The target is an E3 ubiquitin ligase complex SCF subunit from Alexandrium monilatum.

Target sequence: MAGSSASEDLVRLRSAEGEVFAVPRRAACMSTVVRGIVDGKGAVDEVPLPVGAALLSKVTEYCRHHDGMPPPEIRKPFQSPDLSKYGASEWDAAFAQAVHEQRLLHELTLAAHELGIGCLLDLLCSKTACLIQGKSMEEIRREFSIGADAATVECRMVSEG

Starting minibinder sequence: MFFSKKPETEEEALFFIIGILSHYYLPVSQLAPKTQEAFDELVDEYPDADEEAIEEYRRQKKQ

A model of the two together, with the target as the first chain:
């Protein structure tokens, strides 16, 4: 734990539950919200975010991987669910697929929008578009386990995978 | 704002998807006709569910 990098190179992001994620400043500043806070203040101990720990974990994973360097734009329109065919890196495609499998796609998309992480939002919206392409409403309901309430939806998605 | 809360029902989840697609200008016209029919059915079935999302969807579809 190098002390010299902690004061300038790391930003401490605090989830709604109070869990702290330390990320390099350049990675954290992929969020325009975080960037506005850290650039507008001198010494910033922690940046509280109205984001749950599970979602913030995914945000910080994405931002650490890209390290402040936004990926190229994803090509449209889509004709398959495989983002790597449209310019997404293998890592980005796997990340978006894992987010979808963990039933976090809607929530993480909202978090990316609220935090102003444009490249993450582009990735997640592109994944959503790929998943719904060519599907009926019934097929979309099954893909996202959309039902009468959120608890029921999760049970169905787990059973179908 | 259509991003102000997590969707909790089928109609809210589908309107959340419509709002995302429309907001980022992924025009609905670029989706397969079957998928467009699904969203047209959603909008017709729940005309009062999320007026902002419906207005944005219809606006983007005209373009």
């Amino acid at each position: 734990m190098a002390g010299s990098s902690a004061s300038e190179d790391l930003v401490r992001l605090r989830s709604a539950e109070g869990e702290v994620f330390a990320v390099p400043r350049r990675a954290a500043c992929m969020s325009t919200v975080v960037r506005g806070i850290v650039d507008g203040k001198g010494a910033v101990d922690e940046v509280p975010l109205p984001v749950g720990a599970a979602l913030l974990s995914k945000v910080t994973e994405y931002c650490r991987h890209h390290d402040g360097m936004p990926p190229p734009e994803i090509r449209k329109p889509f004709q398959s669910p495989d983002l790597s065919k449209y310019g997404a890196s293998e890592w980005d495609a796997a990340f978006a697929q894992a987010v979808h499998e963990q039933r976090l796609l809607h929530e993480l998309t909202l978090a990316a929008h609220e935090l102003g992480i444009g490249c993450l939002l582009d990735l997640l919206c592109s994944k959503t578009a790929c998943l719904i392409q060519g599907k009926s409403m019934e097929e979309i309901r099954r893909e996202f386990s959309i039902g009468a309430d959120a608890a029921t939806v999760e049970c169905r998605m787990v059973s179908e995978g | 704002m259509f991003f102000s809360k997590k969707p909790e029902t089928e109609e809210e989840a589908l309107f959340f998807i419509i709002g995302i697609l429309s907001h980022y200008y992924l025009p609905v016209s670029q989706l397969a006709p079957k998928t467009q029919e699904a969203f047209d059915e959603l909008v017709d079935e729940y005309p009062d569910a999320d007026e902002e999302a419906i207005e944005e969807y219809r606006r983007q579809k005209k373009q």

Every structure and every effect on binding below comes from a computational model's assessment of the interface, and none is measured.

Design 1 makes the binder edits L14N and E41P. L14, in helix 1, rests against target M137 and I146, while E41, in helix 2, only grazes M137. The pair is expected to weaken binding, so the starting sequence remains the running best. The model cannot place the variant reliably. Asparagine probably suits the hydrophobic patch poorly, and proline may distort helix 2.

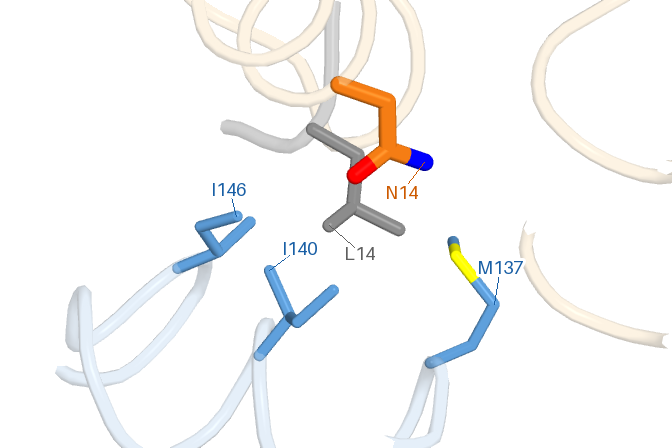
L14N beside target M137, I140 and I146, with the old side chain gray, the new one orange and target residues blue. Here and below, any dashes link polar atoms that lie close in one sampled model; the text goes by what most predictions agree on, which may be fewer bonds.

Design 2 combines A32R and L42M. The backbone of binder loop residue A32 hydrogen-bonds to target Q133, and L42 in helix 2 lies against target M137. The variant is predicted to lose affinity for the target and is set aside. Its binding position is uncertain. Arginine may crowd the loop, or the flexible methionine may fit less snugly than leucine.

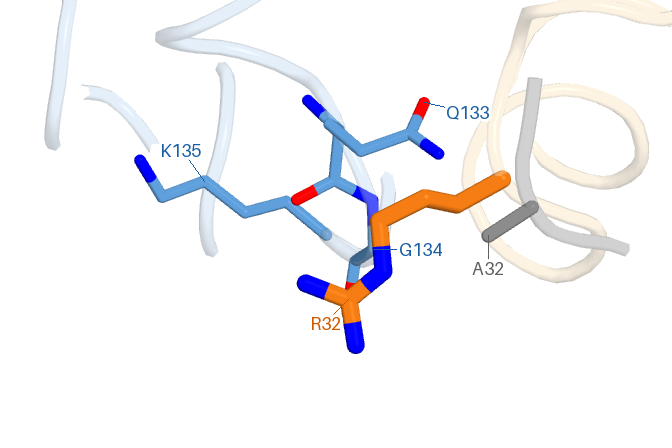
A32R overlaid on the earlier pose, near target Q133, G134 and K135.

Design 3 carries L26F and A38L. Binder loop residue L26 brushes target A129, and A38 in helix 2 sits against target S136 and M137. For this binder, the pair hinders predicted binding and is not kept. No dependable complex emerges. Both edits add bulk, and there may be little room for it where alanine meets the target.

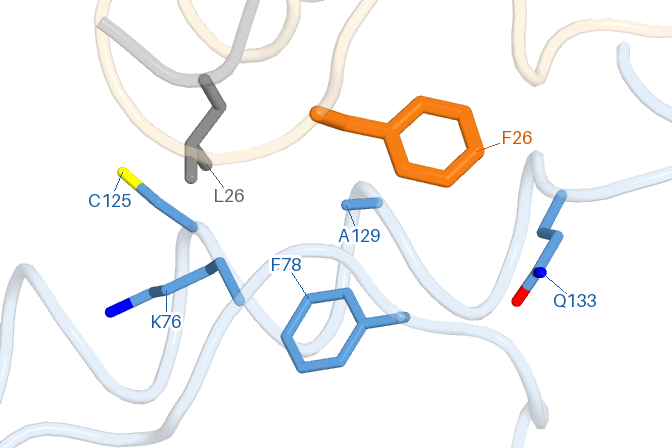
L26F with target K76, F78, C125, A129 and Q133.

Design 4 edits binder helix 1 with F16Q, I20A and Y24A. F16 contacts target H106 and L110, I20 contacts target C125, and Y24 just reaches target H113. Think of the set as about neutral for predicted binding; the running best is unchanged. Q16 has no stable contact, and both alanines only skim C125. Binder L26 gains packing against target F78, while binder T35 loses its hydrogen bond to target K135. The three original side chains appear dispensable here, although the new loop contact may offset their loss.

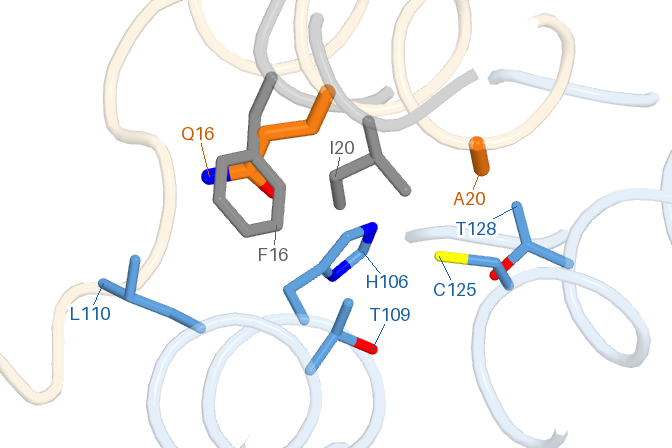
F16Q and I20A with target H106, T109, L110, C125 and T128.

Design 5 introduces F16E, T35I and A38V. Binder F16 lies on target H106 and L110, and binder A38 on target S136 and M137. T35, in helix 2, touches target I132 and hydrogen-bonds to the target backbone at I132, G134 and K135. With these edits, binding drops, per the model, and they are discarded. The new contacts are unresolved. Isoleucine lacks the hydroxyl behind threonine's hydrogen bonds, a plausible cost, though the other edits may contribute.

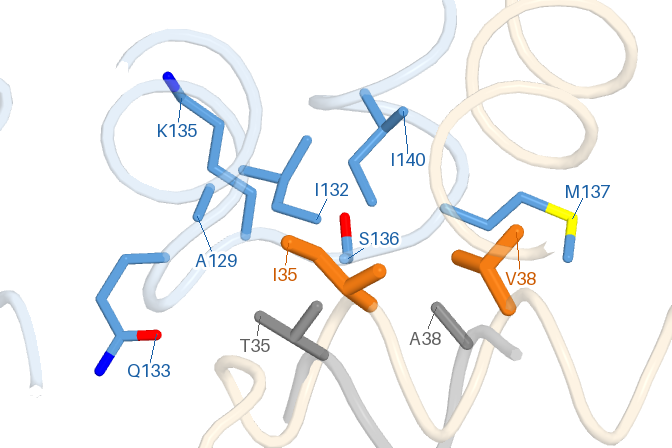
T35I and A38V overlaid on the earlier pose, near target I132, K135, S136 and M137.

Design 6 pairs Q30L with T35L. Binder loop residue Q30 leans on target P77, and T35 bonds to the target backbone around G134. With both edits included, the binder is predicted to underperform the running best, which stands. The variant has no reliable placement. A second setback involving T35 suggests that its hydroxyl matters, although neither design isolates it.

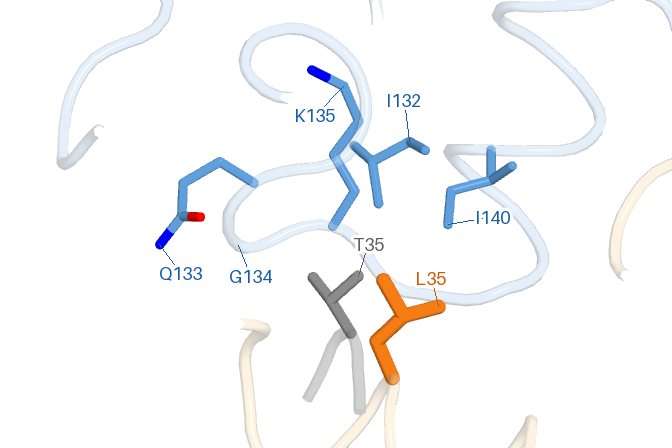
T35L with target I132, Q133, G134, K135 and I140.

Design 7 makes A13E and D44E. A13 in binder helix 1 contacts target I146, whereas D44 in helix 2 has no lasting target contact. The pair is expected to improve binding and enters the running best. E13 still meets I146, binder F3 gains contact with target T109, and binder I20 with target T128. A longer side chain at position 13 may seat the helix better, but D44E could also contribute, since glutamate favors helices more than aspartate does.

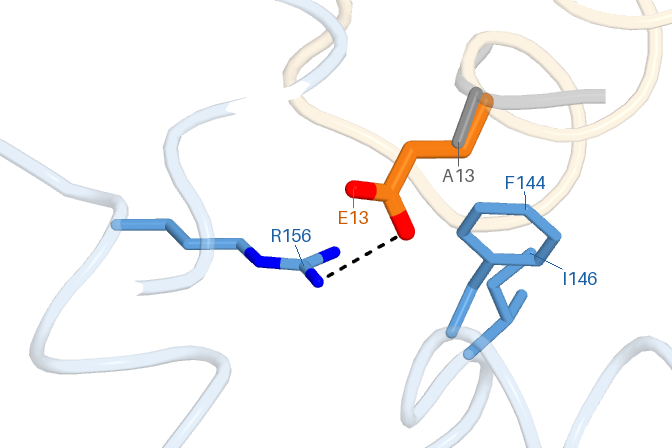
A13E with target F144, I146 and R156.

Design 8 combines E13R and A49Y. Binder E13 rests on target I146, and A49 occupies a loop with no persistent target contact. The variant is predicted to lose affinity and is not adopted. The model gives no trustworthy complex, so contacts cannot explain the loss or assign it to either edit.

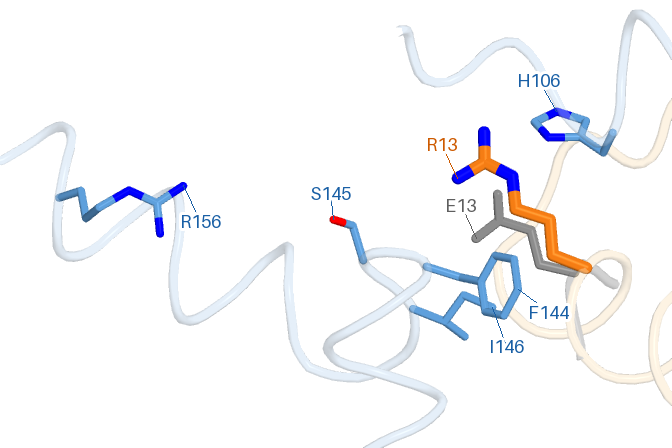
E13R with target H106, F144, S145, I146 and R156.

Design 9 groups E13R with I18M and L26I. Binder E13 contacts target I146, I18 in helix 1 has no stable target partner, and L26 grazes target P77. For this binder, the set helps predicted binding, and all three edits carry forward. R13 keeps the I146 contact and hydrogen-bonds to the backbone of target F144 and S145. M18 stays off the interface, I26 brushes target K76, and binder F39 loses contact with target M137. Arginine's long reach and hydrogen-bond donors plausibly suit this stretch of backbone, but design 8 shows that the result depends on the accompanying edits.

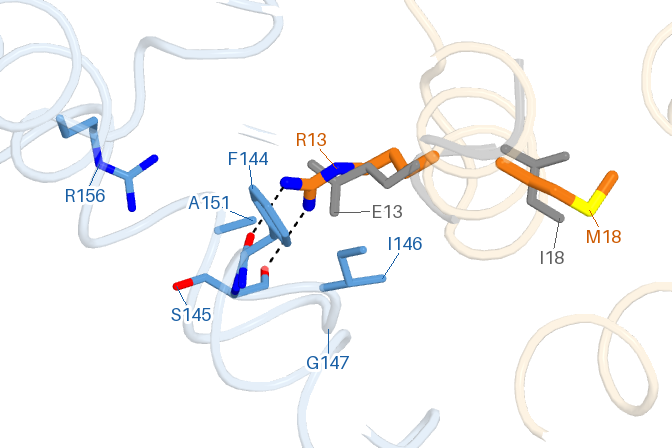
E13R and I18M with target F144, S145, I146 and G147.

Design 10 edits binder helix 2 with K34N and A38W. K34 lies along target K135 and S136 and forms a salt bridge with target E139, while A38 meets target S136 and M137. Think of the pair as a large predicted downgrade to binding; neither edit is kept. The bound arrangement is uncertain. Asparagine cannot form the salt bridge, and tryptophan probably overfills the space that alanine occupies.

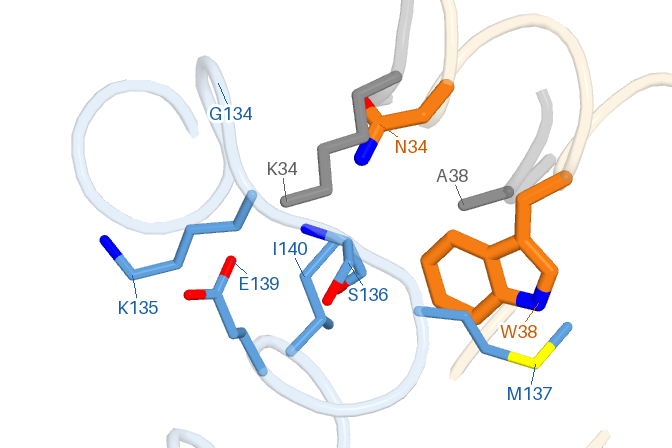
A38W and K34N with target K135, S136, M137 and E139.

Design 11 introduces L14W, T35W and A38Y. Binder L14 sits against target M137, R141 and I146, T35 bonds to the target backbone at I132, G134 and K135, and A38 touches target S136 and M137. Binding drops sharply, per the model, and the running best stands. No credible placement is found. Three large aromatic side chains around M137 likely keep the helices from approaching the target.

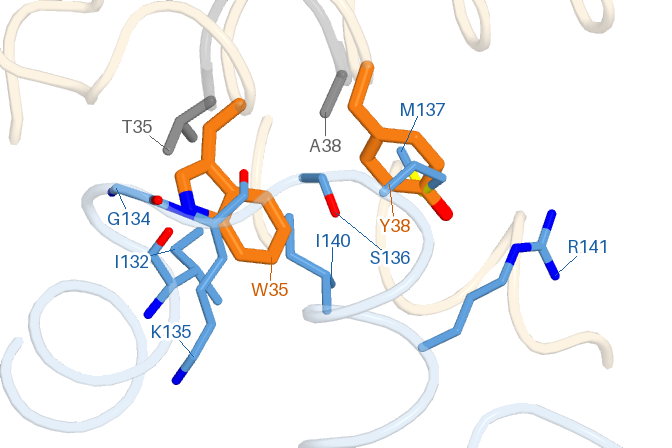
T35W and A38Y overlaid on the earlier pose, near target I132, G134, S136 and M137.

Design 12 makes L14E, I17V and I20M in binder helix 1. L14 contacts target M137, R141 and I146; I17 contacts target H106, I132 and F144; and I20 contacts target C125 and T128. As long as all three edits are included, the binder is expected to fall far short of the running best, so they are dropped. Its contacts cannot be assigned. A charge at position 14 probably disrupts a largely hydrophobic face despite the nearby R141, and reshaping both isoleucines may add to the cost.

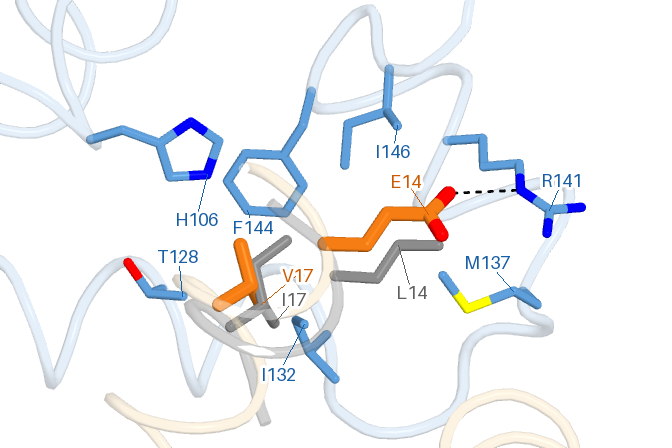
I17V and L14E with target H106, I132, M137, R141, F144 and I146.

Design 13 pairs K5V with I20E. K5, in the binder's first loop, lightly touches target L110, and I20 rests on target C125 and T128. The pair is expected to weaken binding and is not retained. Neither new residue holds a target contact, and binder R13 loses its hydrogen bond to target S145. Because design 4 tolerates alanine at position 20, a charge facing this weakly polar patch may matter more than the lost packing, though K5V cannot be excluded.

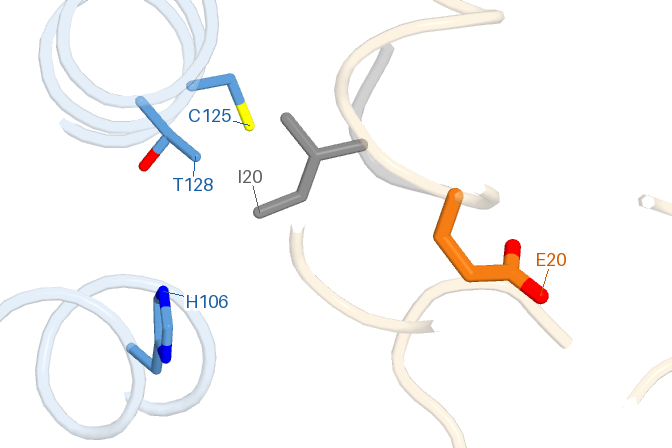
I20E with target H106, C125 and T128.

Design 14 combines Q30E and K34L. Binder Q30 skims target P77 and Q133, while K34 contacts target K135 and S136 and pairs with target E139. The variant is predicted to lose much of its affinity and is discarded. Its position on the target is unresolved. As in design 10, removing the salt bridge is a likely cause, and both edits make the binder more negative, which may be unfavorable near E139.

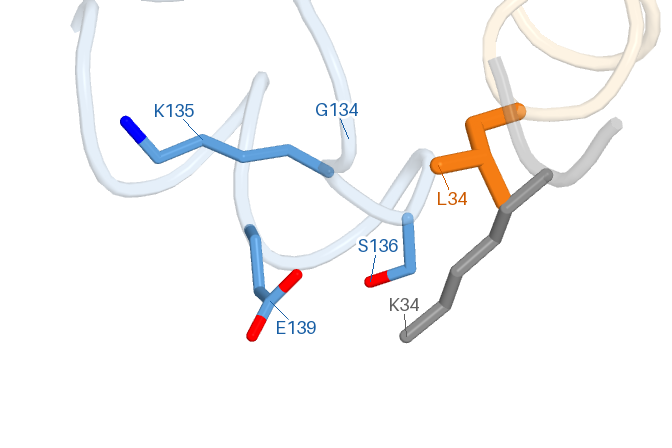
K34L with target G134, K135, S136 and E139.

Design 15 carries S22V in binder helix 1 and K62S in helix 3. Neither original residue engages the target consistently. For this binder, the pair helps predicted binding and joins the running best. The new residues also stay off the interface, but binder F39 gains packing against target I140. The benefit may be indirect, perhaps through a shift in how the helices sit together.

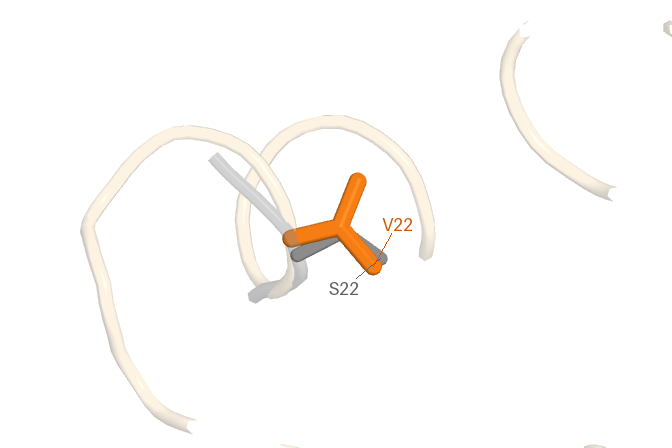
S22V, with no target residue close enough to be drawn.

Design 16 makes A49Y in a binder loop, with A53L and I54T in helix 3. None of these positions has a stable target contact. Think of the set as a predicted upgrade to binding; all three edits are kept. The replacements gain no hold on the target, so contacts do not explain the improvement. A49Y also appears in the weaker design 8, which suggests that its context matters.

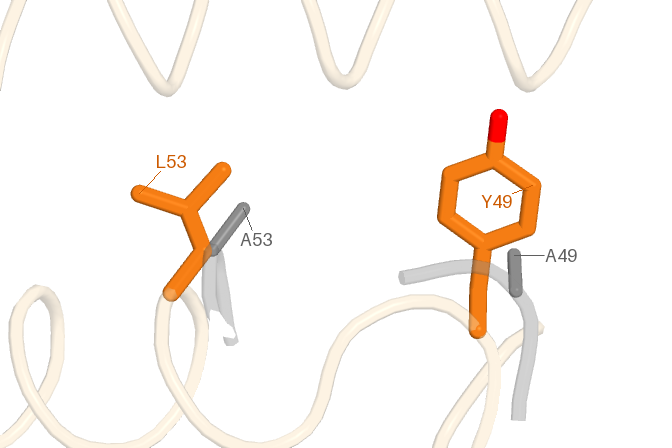
A49Y and A53L, with no target residue close enough to be drawn.

Design 17 introduces R13M and Q30M. Binder R13 touches target I146 and hydrogen-bonds to the backbone of target F144 and S145. Q30 rests on target P77 and bonds through its own backbone to target Q133. With these edits, binding drops, per the model, and the running best stands. M30 preserves the contacts of Q30, whereas M13 keeps only I146. The loss of arginine's hydrogen bonds is therefore the likelier cause.

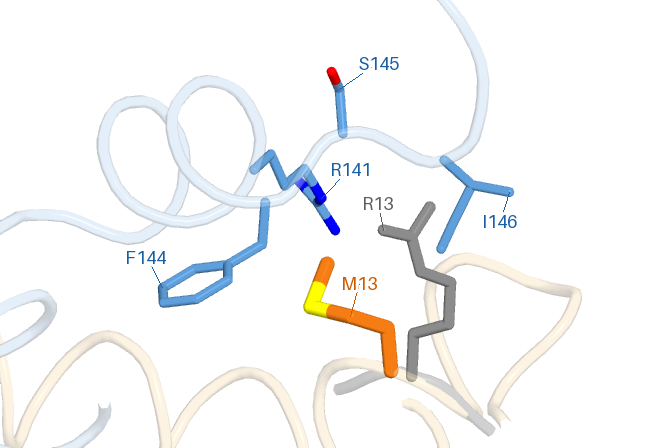
R13M with target R141, F144, S145 and I146.

Design 16 is the best overall, with a confidently modelled interface and far better predicted binding than the start. It carries A13R, I18M, S22V, L26I, D44E, A49Y, A53L, I54T and K62S.

Final sequence: MFFSKKPETEEERLFFIMGILVHYYIPVSQLAPKTQEAFDELVEEYPDYDEELTEEYRRQKSQ

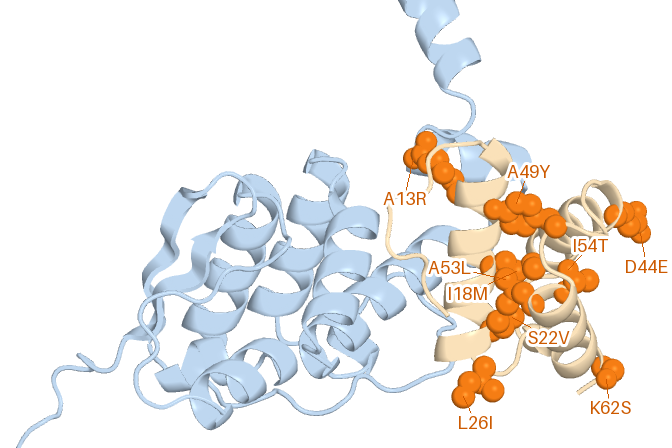
The final complex, with the target pale blue, the binder pale orange and side chains that differ from the start as orange spheres.

Against this target, the predictions favor a hydrophobic helix face bordered by specific polar contacts. Binder L14, I17, I20 and L21, joined by F39 from helix 2, cover a target surface that includes C125, A129, I132, M137, I140, F144 and I146. At its edge, the favored binder residues are arginine at 13 for the backbone of target F144 and S145, lysine at 34 for target E139, threonine at 35 for the backbone of target G134 and K135, and a small alanine at 38 against target M137. The binder loop adds contacts from Y25, Q30 and A32 around target P77, F78 and Q133. Binder F16 and Y24 touch the target but appear more replaceable, and positions outside the interface can also improve predicted binding.

The predictions disfavor polar or very bulky residues at binder position 14, negative charge at 20, loss of the K34 charge or the T35 hydroxyl, and larger side chains at 38. Every design changes several residues at once, so each of these preferences is an inference.